# Mutating an antibody Fv against a Nocardia immunity protein

The target is immunity protein 8 of a polymorphic toxin system from Nocardia.

Target sequence: MNIDVALTVRGLANEREWVGTTDLLVEVFEDERLENEVFVWMGETEDGLFVRAESDYPVIFSGFFRWSAAFEDRLTRRVTALVPHARVAFDWGYPDEE

Starting Fv, numbered sequentially along each chain: VH: EVQLVQSGAEVKKPGESLKISCKGSGYDFTYSNIGWVRQMPGKGLEWMGIIFIYNSKTRYSPSFQGQVTISADKSISTAYLQWSSLKASDTAMYYCARINLSTDDPRILAYWGQGTLVTVSS VL: QSVLTQPPSVSGAPGQRVTISCTGSSSNIGADYDVHWYQQLPGTAPKLLIYGNNKRPSGVPDRFSGSKSGTSASLAITGLQSEDEADYYCQSRGESKSSGVFGGGTKLTVL

The two are predicted to dock like this:
Amino acid sequence: MNIDVALTVRGLANEREWVGTTDLLVEVFEDERLENEVFVWMGETEDGLFVRAESDYPVIFSGFFRWSAAFEDRLTRRVTALVPHARVAFDWGYPDEE
Amino acid sequence: EVQLVQSGAEVKKPGESLKISCKGSGYDFTYSNIGWVRQMPGKGLEWMGIIFIYNSKTRYSPSFQGQVTISADKSISTAYLQWSSLKASDTAMYYCARINLSTDDPRILAYWGQGTLVTVSS
Amino acid sequence: QSVLTQPPSVSGAPGQRVTISCTGSSSNIGADYDVHWYQQLPGTAPKLLIYGNNKRPSGVPDRFSGSKSGTSASLAITGLQSEDEADYYCQSRGESKSSGVFGGGTKLTVL
């Protein structure tokens, strides 16, 4: 199954939280062996600092929905342990269903 | 004031190496990103690739994958575009641009360098 | 062939309105990806003119406006001035999400 990997961590208040969240996401995708498919990048909007992880091309998954449920739970717990007020949003794409 | 100052024009022969530079000032270079754009003489703009400065990760347009190397040195706020062996078809103007991430779109080229003209001829 | 198609040239008299089209496909503009516009004055670097379909950066006059509908985007210039004579490029998503693709460019001539 082809999946567009996409998630955003918002509500980061300062450089320490911004850098710490970036490093966490880089580590998480290295652990998933997706470091070559998923880019982590840092940004700022009117609503504050954010970090986004995004695949350039669809990533092939076997058993995506089981994996994603566990991944979302683990990532959200790790991010909120680091930055309690952070907001994690997942916006997976399903290009095969177009 | 945000500025991107590129290295000077280059006249080279086929087979020579080249590394051109783009120095950023007036903003925090470390947490920003730099894109490179080619414009061949009399032609339009072509996206070459991007570097995410903080983690030094690069992504290339398929046409440029394996043809050039994008890199950066955070300690001197400088990004680079590099060829190991130039071809006559590399004759072009090369722009660096700062990608504005004040929206959710990493493709917005908000600030541009002045360009570096590279001429490759025998 | 360019993924984003622009007319090679458009022209208008001072004070008139001109539009420049940018036609894509269901995989880019039609997939609700944003369109950005750049102005390149003769002999100069490009400059961001419109981003996010219709937003103007600081310093860009409100006579420049952008819109997007279906698989196409449009740049409109009202009150055309001689200094508007330039090349105009649209940009949207490339083959990868971290890359862009430019339209072929449109030369605007002010008569």
């Amino acid at each position: 199954m082809n999946i567009d990997v996409a998630l955003t961590v918002r509500g980061l208040a300062n450089e320490r939280e911004w850098v710490g969240t970036t490093d966490l996401l880089v580590e998480v995708f290295e652990d998933e062996r997706l470091e070559n498919e998923v880019f982590v990048w840092m940004g700022e909007t009117e609503d504050g600092l954010f970090v986004r992880a995004e695949s350039d091309y669809p990533v092939i998954f076997s058993g995506f929905f089981r994996w994603s449920a566990a991944f979302e739970d683990r990532l959200t717990r790790r991010v909120t342990a680091l930055v309690p007020h952070a907001r994690v949003a997942f916006d997976w794409g399903y290009p095969d269903e177009e | 004031e945000v500025q991107l100052v590129q290295s000077g024009a280059e006249v080279k022969k086929p087979g020579e190496s080249l590394k051109i530079s783009c120095k950023g000032s007036g903003y925090d270079f470390t947490y920003s990103n730099i894109g490179w754009v080619r414009q061949m003489p009399g032609k339009g703009l072509e996206w070459m690739g991007i570097i995410f400065i903080y983690n030094s990760k690069t992504r290339y347009s398929p046409s440029f994958q394996g043809q050039v190397t994008i890199s950066a040195d955070k300690s001197i706020s400088t990004a680079y575009l590099q060829w190991s062996s130039l071809k006559a078809s590399d004759t072009a103007m090369y722009y660096c641009a700062r990608i504005n991430l004040s929206t959710d779109d990493p493709r917005i080229l908000a600030y541009w360098g002045q360009g570096t003209l590279v001429t490759v001829s025998s | 062939q360019s993924v984003l198609t622009q007319p090679p040239s458009v022209s208008g008299a001072p004070g008139q309105r001109v539009t420049i089209s940018c036609t894509g496909s269901s995989s880019n503009i039609g997939a609700d990806y944003d369109v950005h516009w750049y102005q390149q004055l003769p002999g100069t670097a490009p400059k961001l003119l419109i981003y996010g379909n219709n937003k103007r950066p600081s310093g860009v006059p409100d006579r420049f406006s952008g819109s997007k509908s279906g698989t196409s985007a449009s740049l409109a210039i009202t009150g055309l001035q001689s200094e508007d004579e330039a090349d105009y490029y649209c940009q949207s998503r490339g083959e990868s999400k971290s890359s862009g693709v430019f339209g072929g460019g449109t030369k605007l001539t002010v008569l």

Nothing here is measured at the bench: all structures and effects on binding are a model's predictions.

1. As a result of light-chain K97R, in CDR-L3, predicted affinity is lost. The lysine forms a salt bridge with target D4. Arginine pairs with target E54 instead and comes close to the positive charge of target R52, while heavy-chain L101 and P106 each lose a contact. The charge is unchanged, but the larger group probably places it less well. K97 stays.

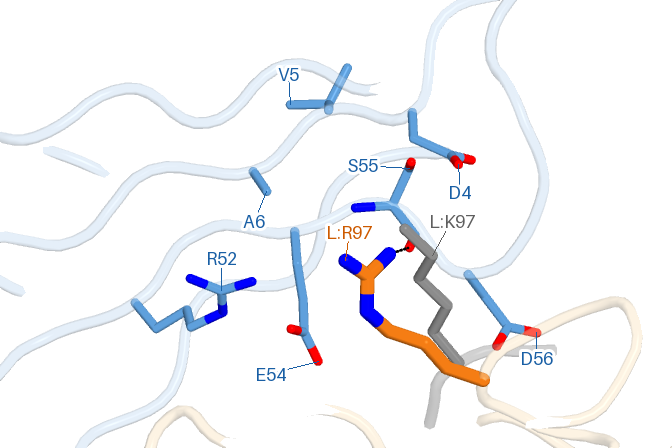
Light-chain K97R, with the old side chain in gray, the new one in orange and target residues, including D4, R52, E54 and D56, in blue. Dashes in these pictures mark polar contacts in a single prediction; the text follows the consensus of the predictions, so the two can differ.

2. It seems that heavy-chain R59E, in CDR-H2, is highly unfavorable to predicted binding. The arginine makes a salt bridge with target D56 and a hydrogen bond to the backbone of target N36. The glutamate variant cannot be modelled reliably, so repulsion from D56 is only a plausible explanation. R59 stays.

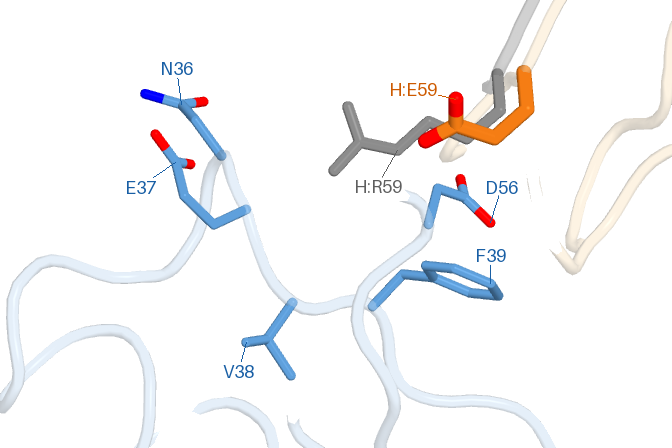
Heavy-chain R59E, with target N36, V38, F39 and D56.

3. Taken alone, the heavy-chain F52S variant is predicted to bind about as tightly as the running best. This CDR-H2 ring lies against target F39 and W41, whereas serine reaches only F39. Heavy-chain L101 also loses a backbone hydrogen bond, but new contacts from heavy-chain N33, I50 and R59 may compensate. The mutation is not kept.

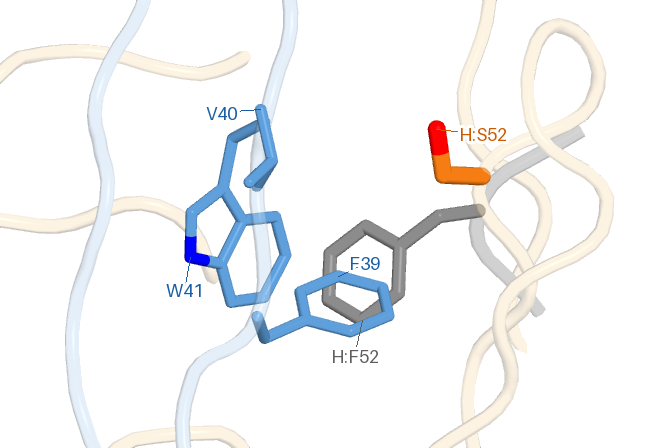
Heavy-chain F52S, with target F39, V40 and W41.

4. Predicted affinity after light-chain S96V stands level with that of the running best. Serine and valine both rest against target D56 and Y57, so the extra nonpolar bulk in CDR-L3 finds no new partner. S96 stays.

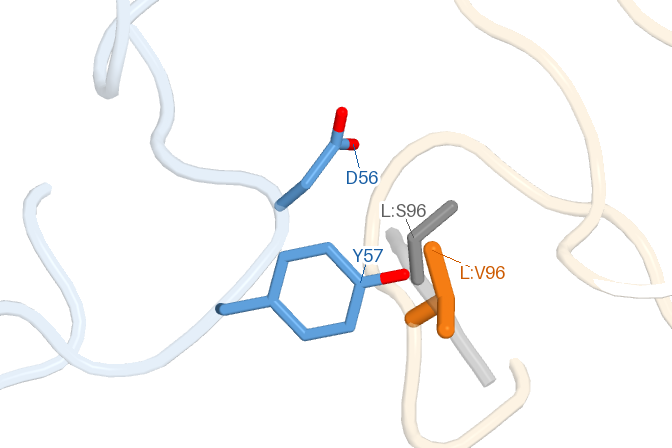
Light-chain S96V, with target D56 and Y57.

5. As a result of heavy-chain Y31T, in CDR-H1, computed affinity falls. The tyrosine hydrogen-bonds to target E15 and covers target W18, V19 and M42. Threonine retains only W18 and M42, and heavy-chain N55 loses its hydrogen bond to the backbone of target V40. A small polar side chain probably covers this largely hydrophobic patch too poorly. Y31 stays.

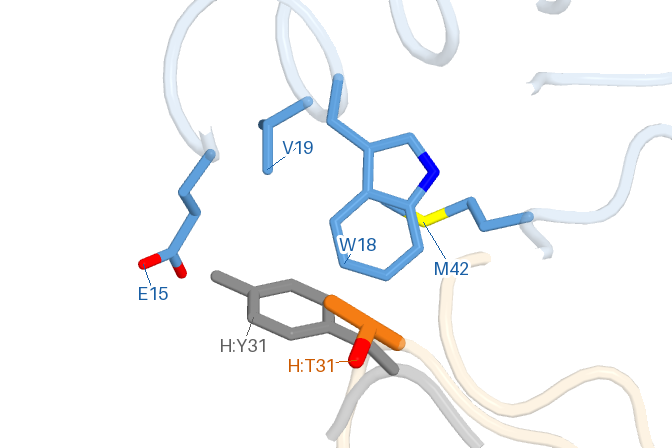
Heavy-chain Y31T, with target E15, W18, V19 and M42.

6. It seems that heavy-chain L101Q, when placed in the running best, is favorable to predicted binding. The CDR-H3 leucine leans on target W41 and G43. Glutamine trades that packing for a hydrogen bond to the backbone of target M42, while the main-chain bond to target E44 persists. The amide likely helps by satisfying an exposed polar group on the target strand. L101Q is carried forward.

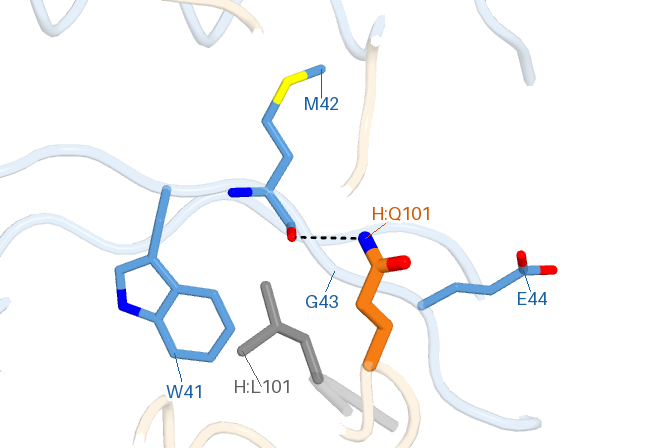
Heavy-chain L101Q, with target W41, M42, G43 and E44.

7. The heavy-chain K57D variant is predicted to bind far more tightly than the running best. The CDR-H2 lysine only grazes target E35, whereas aspartate sits against target F39. Heavy-chain N55 now reaches target V26, and heavy-chain R59 gives up its salt bridge with target D56 while engaging target F39 and the N36 backbone. Removing a positive charge near an acidic surface may help, as may repositioning R59. K57D is carried forward.

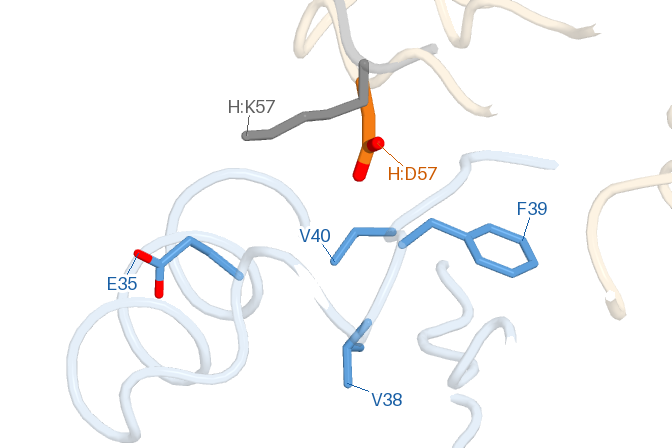
Heavy-chain K57D, with target E35, V38, F39 and V40.

8. Modelled affinity after heavy-chain P106H, in CDR-H3, stands level with that of the running best. Proline contacts target W41, and histidine adds target F39. Heavy-chain Q101 meanwhile gains contact with W41 but loses its main-chain bond to target E44, so the changes may cancel. P106 stays.

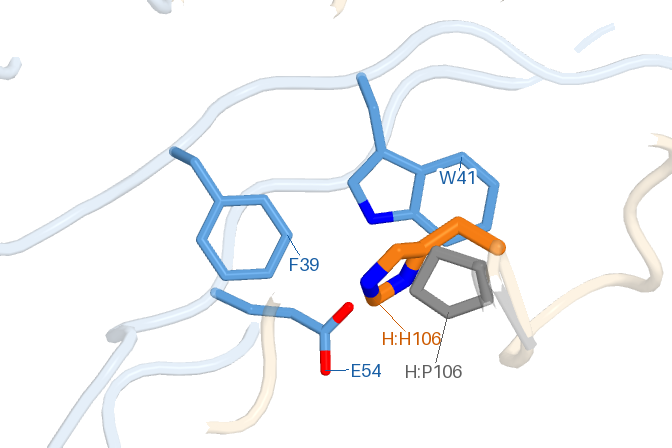
Heavy-chain P106H, with target F39, W41 and E54.

9. As a result of heavy-chain D104R, much predicted affinity is lost. This CDR-H3 aspartate forms a salt bridge with target R10, while arginine finds no stable partner. Heavy-chain Q101 and T103 gain some packing, but heavy-chain R59 loses hydrogen bonds to the target backbone and heavy-chain N55 parts from target V26. Reversing the charge beside R10 probably unsettles the wider interface. D104 stays.

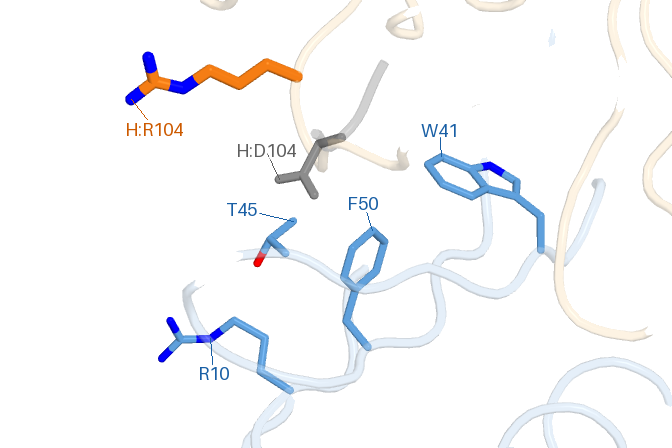
Heavy-chain D104R, with target R10, W41, T45 and F50.

10. It seems that light-chain S96I is unfavorable to modelled binding. In the running best, serine hydrogen-bonds to target D56. Isoleucine still touches target D56 and Y57 but has no hydroxyl to make that bond. This loss may outweigh the contacts gained by heavy-chain R59 and D104. The mutation is dropped.

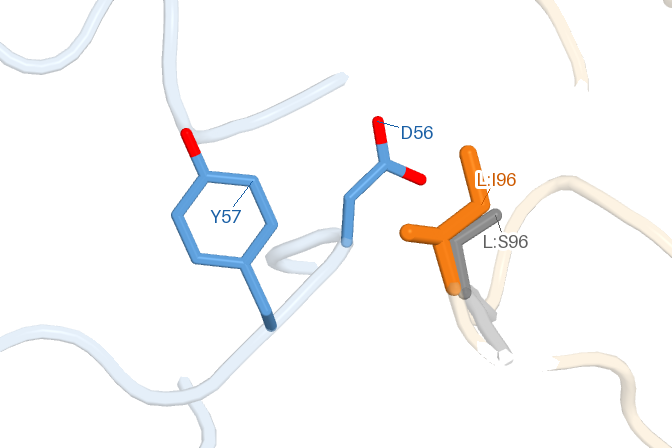
Light-chain S96I, with target D56 and Y57.

11. The heavy-chain N33L variant is expected to bind more tightly than the running best. The CDR-H1 asparagine has no lasting contact, while leucine nestles against target F39 and W41. Heavy-chain I50 and F52 also pack more extensively along that strand, although heavy-chain Y54 and N55 give up contacts. Leucine appears to complete a hydrophobic cluster around the two target rings. N33L is carried forward.

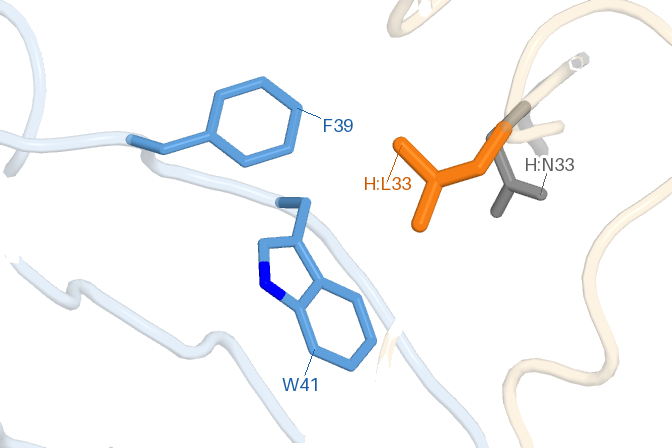
Heavy-chain N33L, with target F39 and W41.

12. Predicted affinity after light-chain E95V stands level with that of the running best. Both glutamate and valine merely brush target Y57, which suggests that this CDR-L3 side chain is too peripheral for the swap to matter. E95 stays.

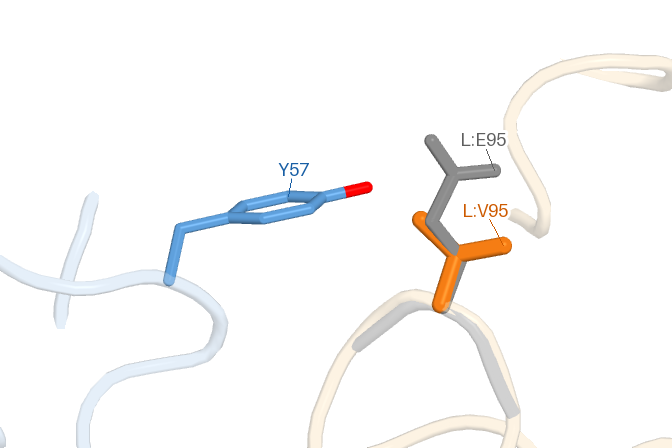
Light-chain E95V, with target Y57.

13. As a result of light-chain S96I, now tried alongside heavy-chain L33, predicted affinity is neither gained nor lost. Both residues contact target D56 and Y57. Unlike in step 10, serine has no hydrogen bond to D56 to lose, which may explain the different outcome. S96 stays.

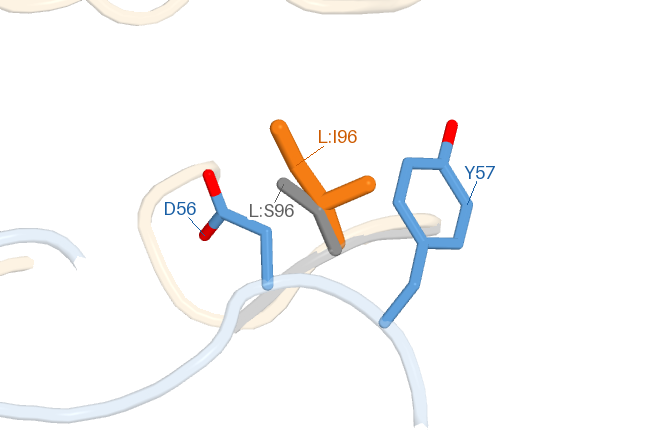
Light-chain S96I, with target D56 and Y57.

14. It seems that heavy-chain S102G, in CDR-H3, is inconsequential for predicted binding. Serine only skims target E44, T45 and F50, and glycine stays marginally in touch with the first two. The side chain apparently contributes little. The mutation is not kept.

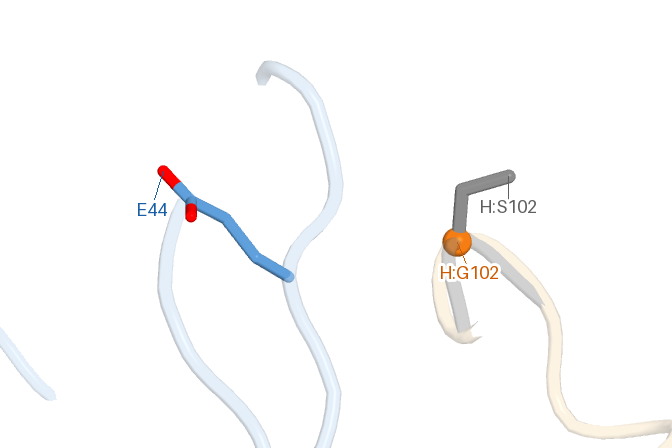
Heavy-chain S102G, with target E44.

15. The light-chain S96N variant is computed to bind about as tightly as the running best. Asparagine preserves the contacts with target D56 and Y57 and adds a hydrogen bond to Y57. That bond may do no more than replace one to water. S96 stays.

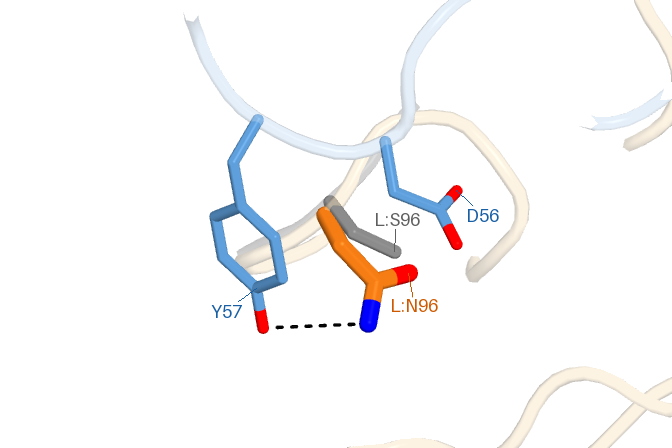
Light-chain S96N, with target D56 and Y57.

16. Predicted affinity after heavy-chain Y31I stands level with that of the running best. Like threonine in step 5, isoleucine keeps target W18 and M42 and loses target E15 and V19, so the tyrosine's hydrogen bond seems dispensable here. Heavy-chain Y54 gains contact with W18, while heavy-chain D104 nears the like charge of target D91. Greater hydrophobicity and help from Y54 may explain why isoleucine is tolerated, though the background has also changed since step 5. Y31 stays.

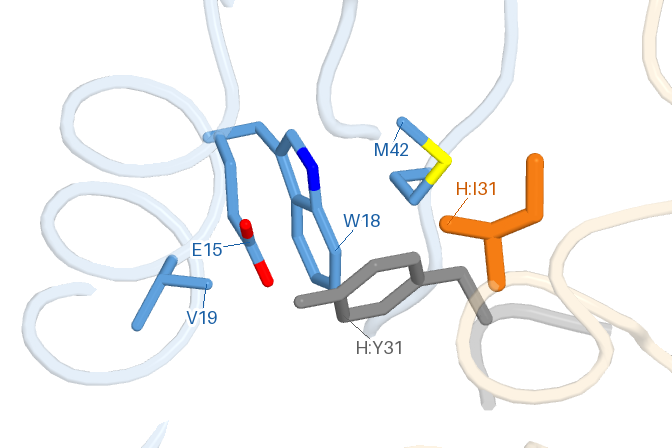
Heavy-chain Y31I, with target E15, W18, V19 and M42.

The overall best design carries heavy-chain N33L+K57D+L101Q. Its interface is modelled with confidence, and it is predicted to bind far better than the starting Fv.

Final sequence: VH: EVQLVQSGAEVKKPGESLKISCKGSGYDFTYSLIGWVRQMPGKGLEWMGIIFIYNSDTRYSPSFQGQVTISADKSISTAYLQWSSLKASDTAMYYCARINQSTDDPRILAYWGQGTLVTVSS VL: QSVLTQPPSVSGAPGQRVTISCTGSSSNIGADYDVHWYQQLPGTAPKLLIYGNNKRPSGVPDRFSGSKSGTSASLAITGLQSEDEADYYCQSRGESKSSGVFGGGTKLTVL

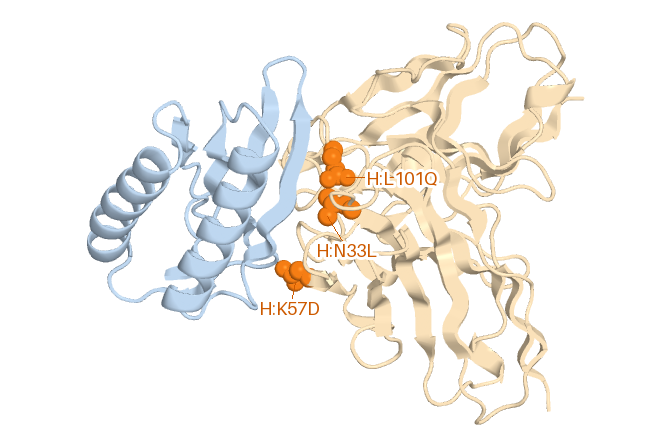
The whole final complex, with the target in pale blue, the binder in pale orange and the side chains of heavy-chain N33L+K57D+L101Q as orange spheres.

The predictions favor a binder built around the target strand from V38 to E44. Target F39 and W41 suit hydrophobic partners, notably leucine at heavy-chain 33, supported by heavy-chain I50, F52 and P106, although F52S and P106H are tolerated. The strand's backbone suits a hydrogen-bonding glutamine at heavy-chain 101. On the neighboring target helix, heavy-chain Y54 bonds to target D23, and heavy-chain 31 does best with a sizeable nonpolar surface, as tyrosine or isoleucine provides.

Although the target is acidic overall, the favored charge depends on the position: aspartate at heavy-chain 57 and 104, arginine at heavy-chain 59 and lysine at light-chain 97. Exact partners can shift, and in the final model heavy-chain D104 lies against target R52 rather than pairing with target R10. The predictions argue against reversing the charge at heavy-chain 59 or 104, against arginine at light-chain 97 and against threonine at heavy-chain 31. The mutations tried at light-chain 95 and 96 and heavy-chain 102 bring no predicted gain, and isoleucine at light-chain 96 can carry a cost.